Researcher: The target is holo-[acyl-carrier-protein] synthase: MSAIGLDLLEIDRLERALERRPRLAQRLFTDAERAYAASKARPAQHLAARFCAKEAVAKALRLQAWSWQDIEVVGGPDGARVVLRGGLAGLGADVDVSLTHSRGMAGAVALVR

The starting binder is: GISGEIRGVLDYESDDGIVVRAVAYTKNRYGRPAVLTTVYIPDGLVKTSDTADQFALFLDPDEPIPEPTEEDLREFAEVVARALSKILAKVQ

This is the structural model for those sequences.
Amino acid sequence: MSAIGLDLLEIDRLERALERRPRLAQRLFTDAERAYAASKARPAQHLAARFCAKEAVAKALRLQAWSWQDIEVVGGPDGARVVLRGGLAGLGADVDVSLTHSRGMAGAVALVR
Amino acid sequence: GISGEIRGVLDYESDDGIVVRAVAYTKNRYGRPAVLTTVYIPDGLVKTSDTADQFALFLDPDEPIPEPTEEDLREFAEVVARALSKILAKVQ
Repeated sequence: MSAIGLDLLEIDRLERALERRPRLAQRLFTDAERAYAASKARPAQHLAARFCAKEAVAKALRLQAWSWQDIEVVGGPDGARVVLRGGLAGLGADVDVSLTHSRGMAGAVALVR
Repeated sequence: GISGEIRGVLDYESDDGIVVRAVAYTKNRYGRPAVLTTVYIPDGLVKTSDTADQFALFLDPDEPIPEPTEEDLREFAEVVARALSKILAKVQ
């Protein structure tokens, strides 16, 4: 049976948290994810969408414990894909993601086939 | 994990037949407002998910979170429906 995960996050909530906790972005996101977001007009929007994608993937795979660095989102909103790394690399899962946003909300859906 | 009093319910239907029910609760297990979303699609697949409880706890454990408005619930439902429509289009 296919499994679906989804997650939503208010963009301003993430932005305020990153301002308060300088090392949080390094904990939650890979260097490449942070570099991608930094190249955009509103980095927090892209980081929030990636946060949602990682949560959605973890929910779809029913992970109990996982590292934020082991689920990497590559590419932009319409071409985004997930790379599973570290302890997750051996799962062999076929995972698709979709990232989107509105004015104040980021979201993601993950589908595991 | 969501408990508490229901503060609002919004049903949204997209043009391609995805139905999202967003239910706002007064609090999740961490004492913060939460939205539970349930998704129905034309072939009967149902998925329920809550919003990022763990993330909210770690990011802003003490920051007050405003209660969702009806417009917030509509935005939640529209974002979910749009994201799901995109991924379903990819697999067709």

Modeller: All structures and binding outcomes here are computed predictions, not measurements.

Researcher: The first round is L45A, in binder strand 4, where the leucine rests against target I4. What would you expect it to do to binding?

Modeller: Probably nothing. Alanine makes no steady target contact, which suggests this packing is dispensable. The starting design remains our reference, the best so far.

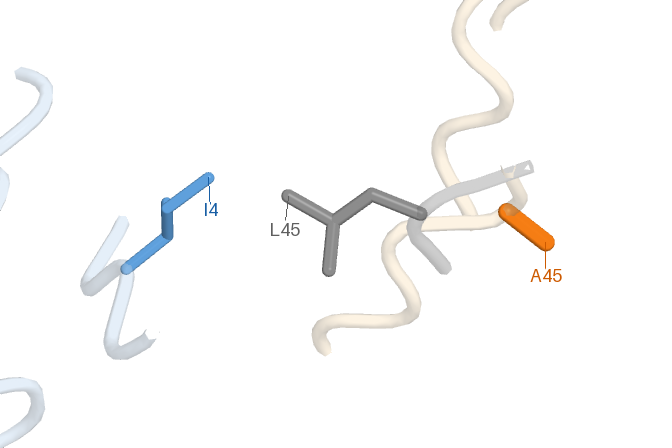
L45A beside target I4, with the old side chain gray, the new one orange and target residues blue. These views use one predicted model apiece and draw its polar contacts as dashes; the text follows the consensus of the predictions, so the two can differ.

Researcher: In binder helix 2, L84 touches target V109, while I87 sits against target D96, V97 and V109 through L111. Do L84Q and I87A together make the binder stickier?

Modeller: No, far less sticky by prediction. The variant cannot be placed reliably, so its contacts are unknown. Losing hydrophobic cover over the target's strands is a plausible cause, but neither edit can be blamed alone.

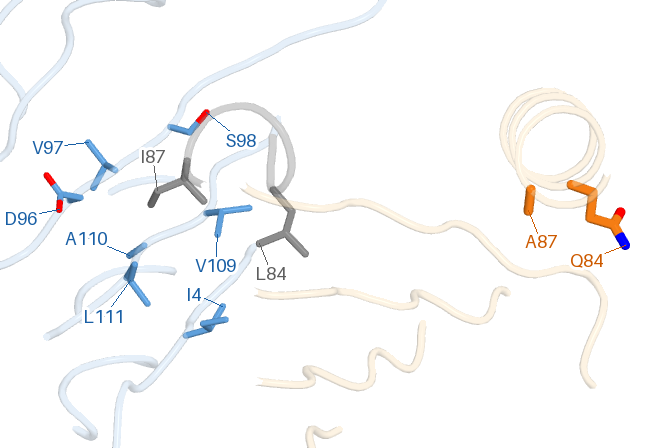
L84Q and I87A overlaid on the earlier design's pose, near target V97, V109 and L111.

Researcher: Binder V80, also in helix 2, contacts target L6 and L8. What is the predicted consequence of V80F?

Modeller: Decline. No dependable pose emerges, so I can only infer that the ring is too bulky for the space against those leucines.

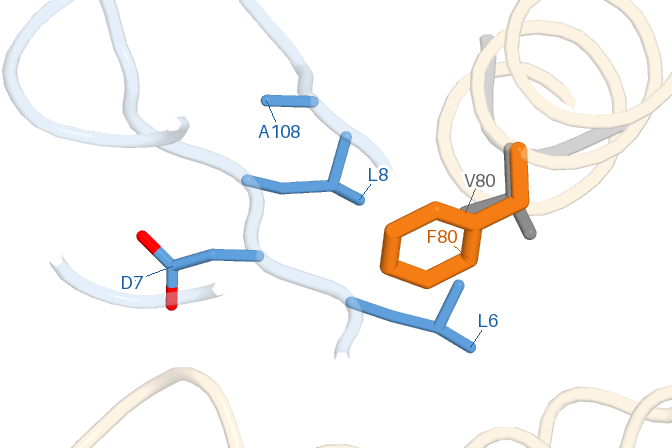
V80F with target L6, D7, L8 and A108.

Researcher: Back at binder I87, on the patch around target V97 and V109, is I87M likely to strengthen binding?

Modeller: No, probably neutral. Methionine keeps the same partners and adds target S98. A flexible hydrophobic chain seems to serve about as well as the branched one.

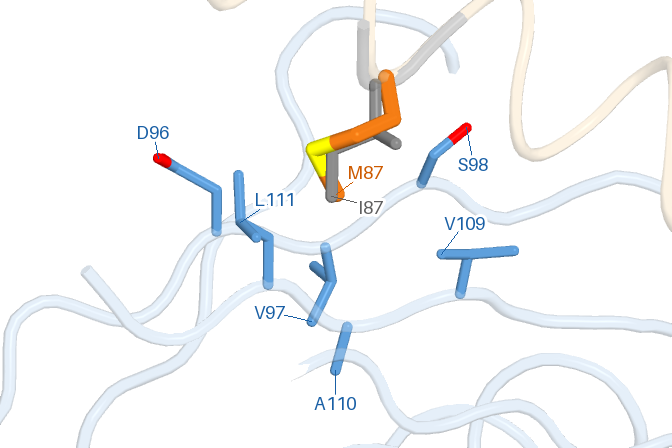
I87M with target D96 through S98 and V109 through L111.

Researcher: Binder I41, in strand 3, has no steady target contact. K47, in strand 4, lies against target I4 and hydrogen-bonds to its backbone. Which way does predicted affinity move with I41L plus K47A?

Modeller: Upward, and this becomes the reference. Both new residues only graze target I4, with A47 also brushing L6. Elsewhere, binder T37 meets target L8, and binder S49 gains contact with target D7 and a hydrogen bond to the L8 backbone. The strands may settle better against the target, though the two edits' contributions cannot be separated.

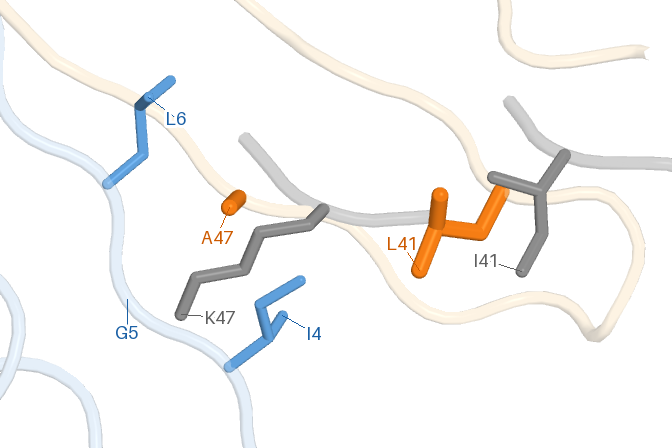
I41L and K47A with target I4, G5 and L6.

Researcher: Binder V39, in strand 3, grazes target L6, and K90, in helix 2, hydrogen-bonds to the backbones of target A80 and V97. What should V39R with K90E do to binding?

Modeller: Probably weaken it. R39 leans on target L6, but E90 loses both bonds, and the recent T37 and S49 contacts disappear. Glutamate cannot donate to backbone carbonyls as lysine does, and arginine may disturb the strands. Either could be responsible.

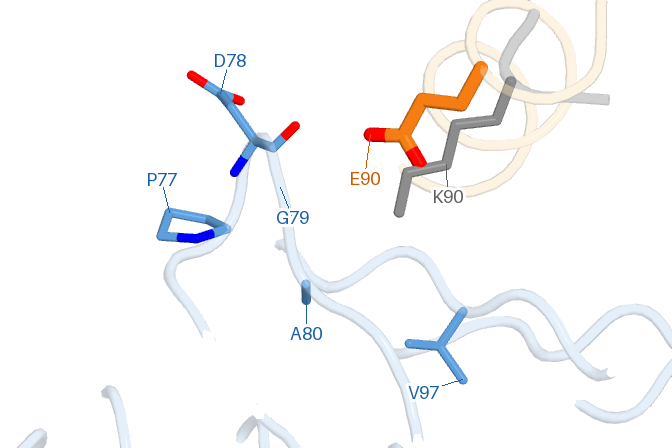
K90E with target P77 through A80 and V97.

Researcher: F58, in binder helix 1, nestles among target L14, A17, L24 and F51. Does F58Y make the binder stickier?

Modeller: No, about equally sticky in the prediction. Tyrosine contacts target F51 and W68, and its backbone hydrogen-bonds to target R21. That looks like an even trade, so F58 stays.

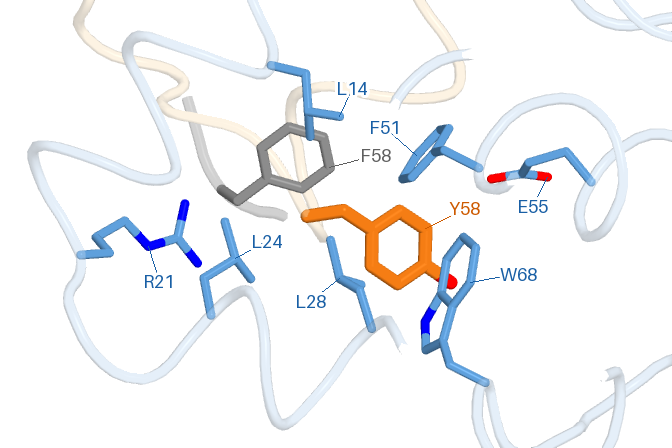
F58Y with target L14, R21, L24, F51 and W68.

Researcher: Binder A83, in helix 2, touches target V109 and bonds through its backbone to target S98. Give me a verdict on the predicted effect of A83W.

Modeller: Decline. Tryptophan reaches target L6, T100 and G107 through V109, but the S98 bond goes, and binder E75 loses hydrogen bonds to target S102 and G104. The large ring may lever the helix away from that loop.

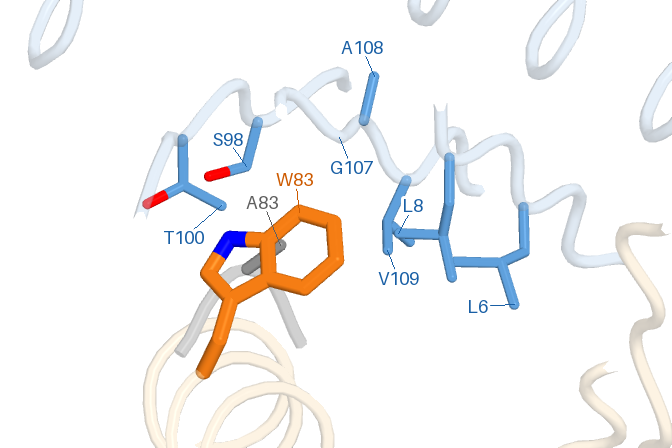
A83W with target L6, S98, T100 and V109.

Researcher: In helix 2, binder V80 meets target L6 and L8, while R82 hydrogen-bonds to target T100 and the H101 backbone. Is V80L with R82W likely to strengthen binding?

Modeller: No, probably neutral. L80 keeps both leucine contacts, and W82 lies against target T100 without the hydrogen bonds. Both changes may be tolerated, or their effects may cancel.

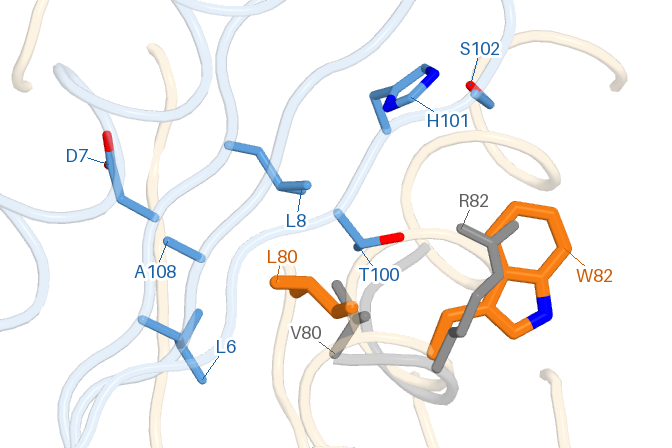
V80L and R82W with target L6, L8, T100 and H101.

Researcher: Binder L59, in a loop, has no steady target contact in the reference. Which direction does predicted affinity take with L59D?

Modeller: Sharply upward, making this the new reference. D59 forms a salt bridge with target R13. Binder T48 gains a backbone hydrogen bond to target K59, and binder S49 a hydrogen bond to target D7, although binder D60 loses its salt bridge with target R20. The likely benefit is replacing an idle hydrophobic group with a negative charge beside an arginine-rich helix.

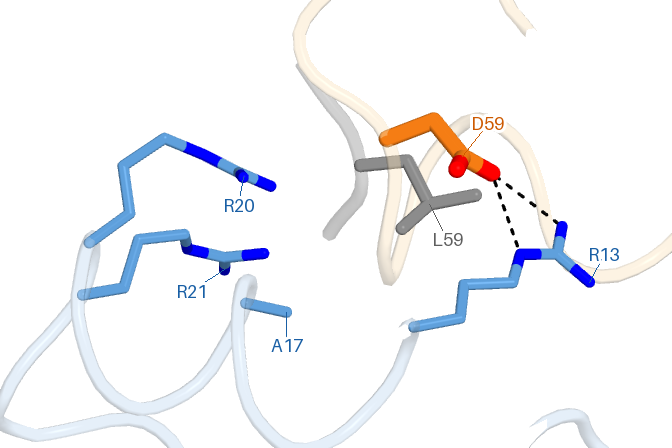
L59D with target R13, A17, R20 and R21.

Researcher: Its loop neighbour D60 still touches target R20. What do you expect D60E to do to binding?

Modeller: Probably weaken it. E60 pairs with target R13 instead, while binder Q54 loses its hydrogen bond to R13 and binder F58 loses target L24 and L28. The charge is unchanged, so the extra reach may be pulling this region out of position.

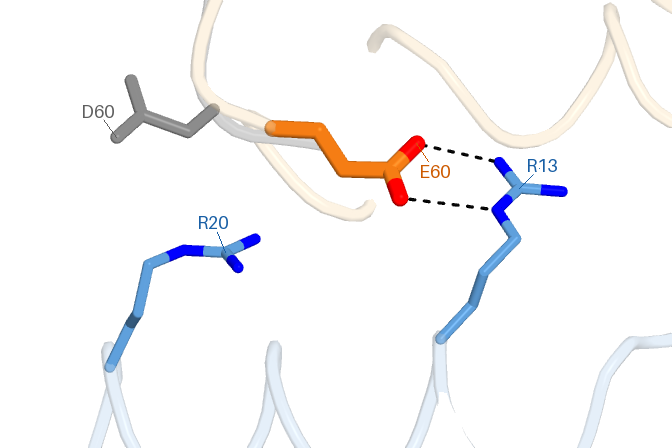
D60E with target R13 and R20.

Researcher: Binder R82 still bonds to target T100 and H101. Does R82Y alone make the binder stickier?

Modeller: No, it is modelled as about equally sticky. Tyrosine rests on T100 and makes neither bond, so those bonds appear replaceable.

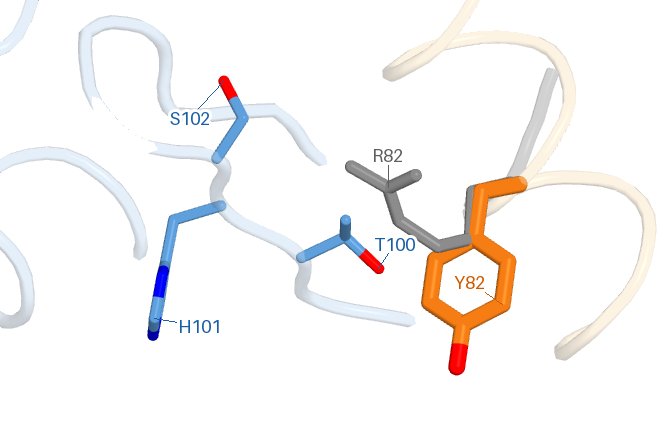
R82Y with target T100, H101 and S102.

Researcher: T37, in binder strand 3, contacts target L8. What is the prediction for T37W?

Modeller: Decline. Tryptophan still meets L8, but binder S49 loses its packing there, and binder E75 loses some contact with target G104 and M105. Crowding around L8 may outweigh the new contacts of neighbouring binder strand residues.

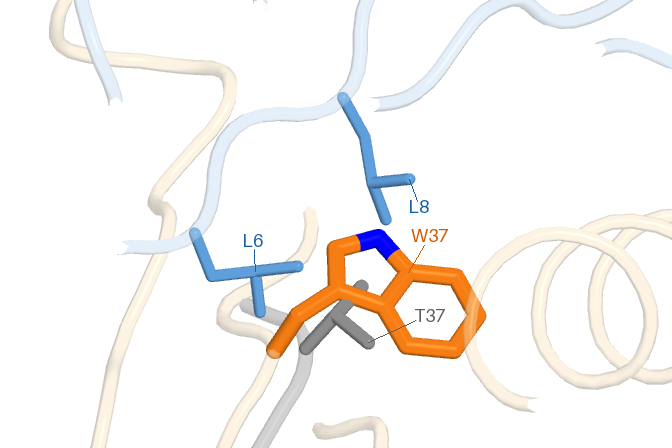
T37W with target L6 and L8.

Researcher: With binder R82 bonded to target T100 and H101, and I87 covering the patch around target V97, V109 and L111, is R82S plus I87N likely to strengthen binding?

Modeller: No, it probably weakens it. S82 keeps a bond to T100, and N87 hydrogen-bonds to target S98 and the D96 and V109 backbones, but covers less of the patch. Since position 82 tolerates other changes, I suspect the lost hydrophobic packing at 87, though this pair doesn't isolate it.

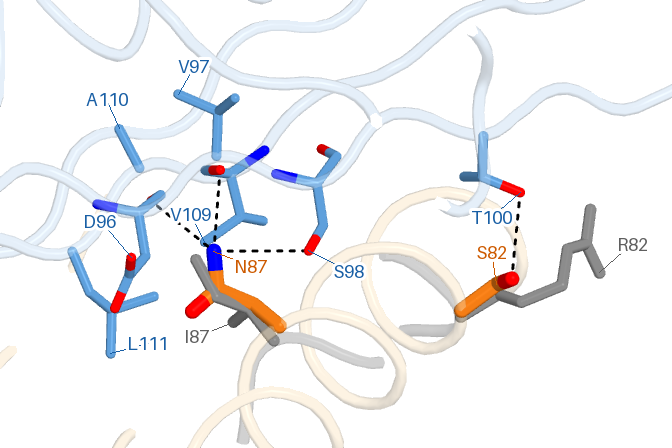
R82S and I87N with target D96, S98, T100, V109 and L111.

Researcher: R82K keeps the charge of the arginine that bonds to target T100 and H101. Where does predicted affinity move?

Modeller: Nowhere; it stays put. Lysine touches T100 without either hydrogen bond, again suggesting that this position doesn't need arginine.

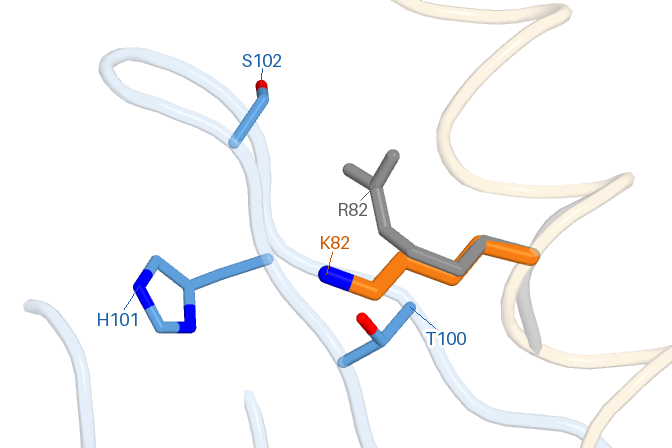
R82K with target T100, H101 and S102.

Researcher: The reference still has V80 against target L6 and L8. What would V80A do to binding, if anything?

Modeller: Probably strengthen it, and this becomes the reference. Alanine keeps both contacts. Binder K90 regains its bond to the backbone of the target's own A80, while binder S49 loses its bond to target D7. A smaller side chain may let helix 2 seat more comfortably, consistent with phenylalanine faring worse and leucine bringing no gain in its paired round.

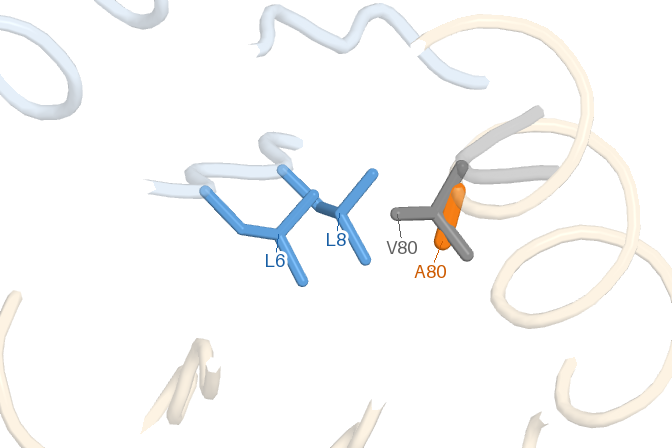
V80A with target L6 and L8.

Researcher: In helix 2, binder F76 contacts target L8, E10 and M105, and I87 contacts target D96, V97, V109 and L111. Do F76V and I87K make the binder stickier?

Modeller: No, the prediction is less sticky. V76 retains only M105. K87 forms a salt bridge with D96 and bonds to the V97 backbone, but leaves V109. Both edits give up hydrophobic packing, so either could account for the loss.

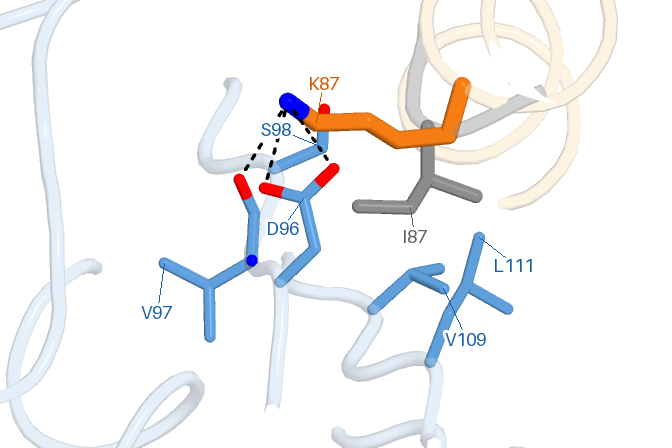
I87K with target D96, V97, S98, V109 and L111.

Researcher: Which design ranks best overall?

Modeller: The one carrying I41L, K47A, L59D and V80A. It is predicted to bind far better than the start, with a confidently modelled interface: GISGEIRGVLDYESDDGIVVRAVAYTKNRYGRPAVLTTVYLPDGLVATSDTADQFALFDDPDEPIPEPTEEDLREFAEVAARALSKILAKVQ

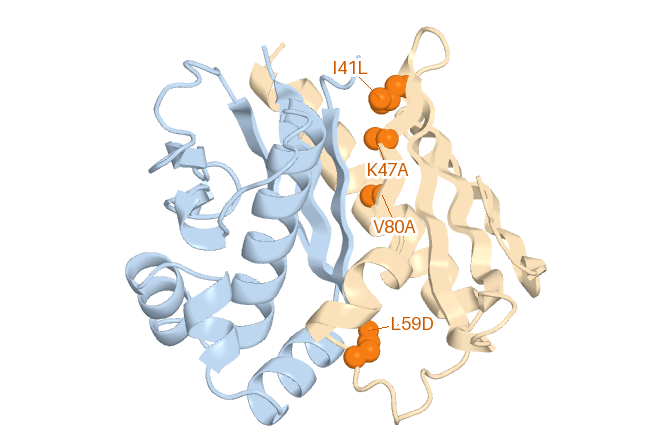
The whole final complex, with the target pale blue, the binder pale orange and side chains that differ from the start as orange spheres.

Researcher: What does this target want from a binder?

Modeller: The predictions favor a helix laying hydrophobic side chains across the target's strands: binder F76 against target L8 and M105, L84 against target V109, and isoleucine or methionine at 87 over target V97, V109 and L111. Between them, alanine suits binder positions 80 and 83. Binder E75, K86 and K90 supply polar contacts along this face, while position 82 accepts several side chains.

Beside the target's helices, they favor an aromatic residue at binder 58 near target F51, aspartate at 59 to pair with target R13, and aspartate over glutamate at 60. In the binder's strands, they favor L41 and A47 together, with T37 and S49 meeting target L8.

They argue against large rings at binder 37, 80 and 83. Less certainly, because those edits come in pairs, they also argue against trading hydrophobic residues at 76, 84 and 87 for small or polar ones, and against combining arginine at 39 with a reversed charge at 90.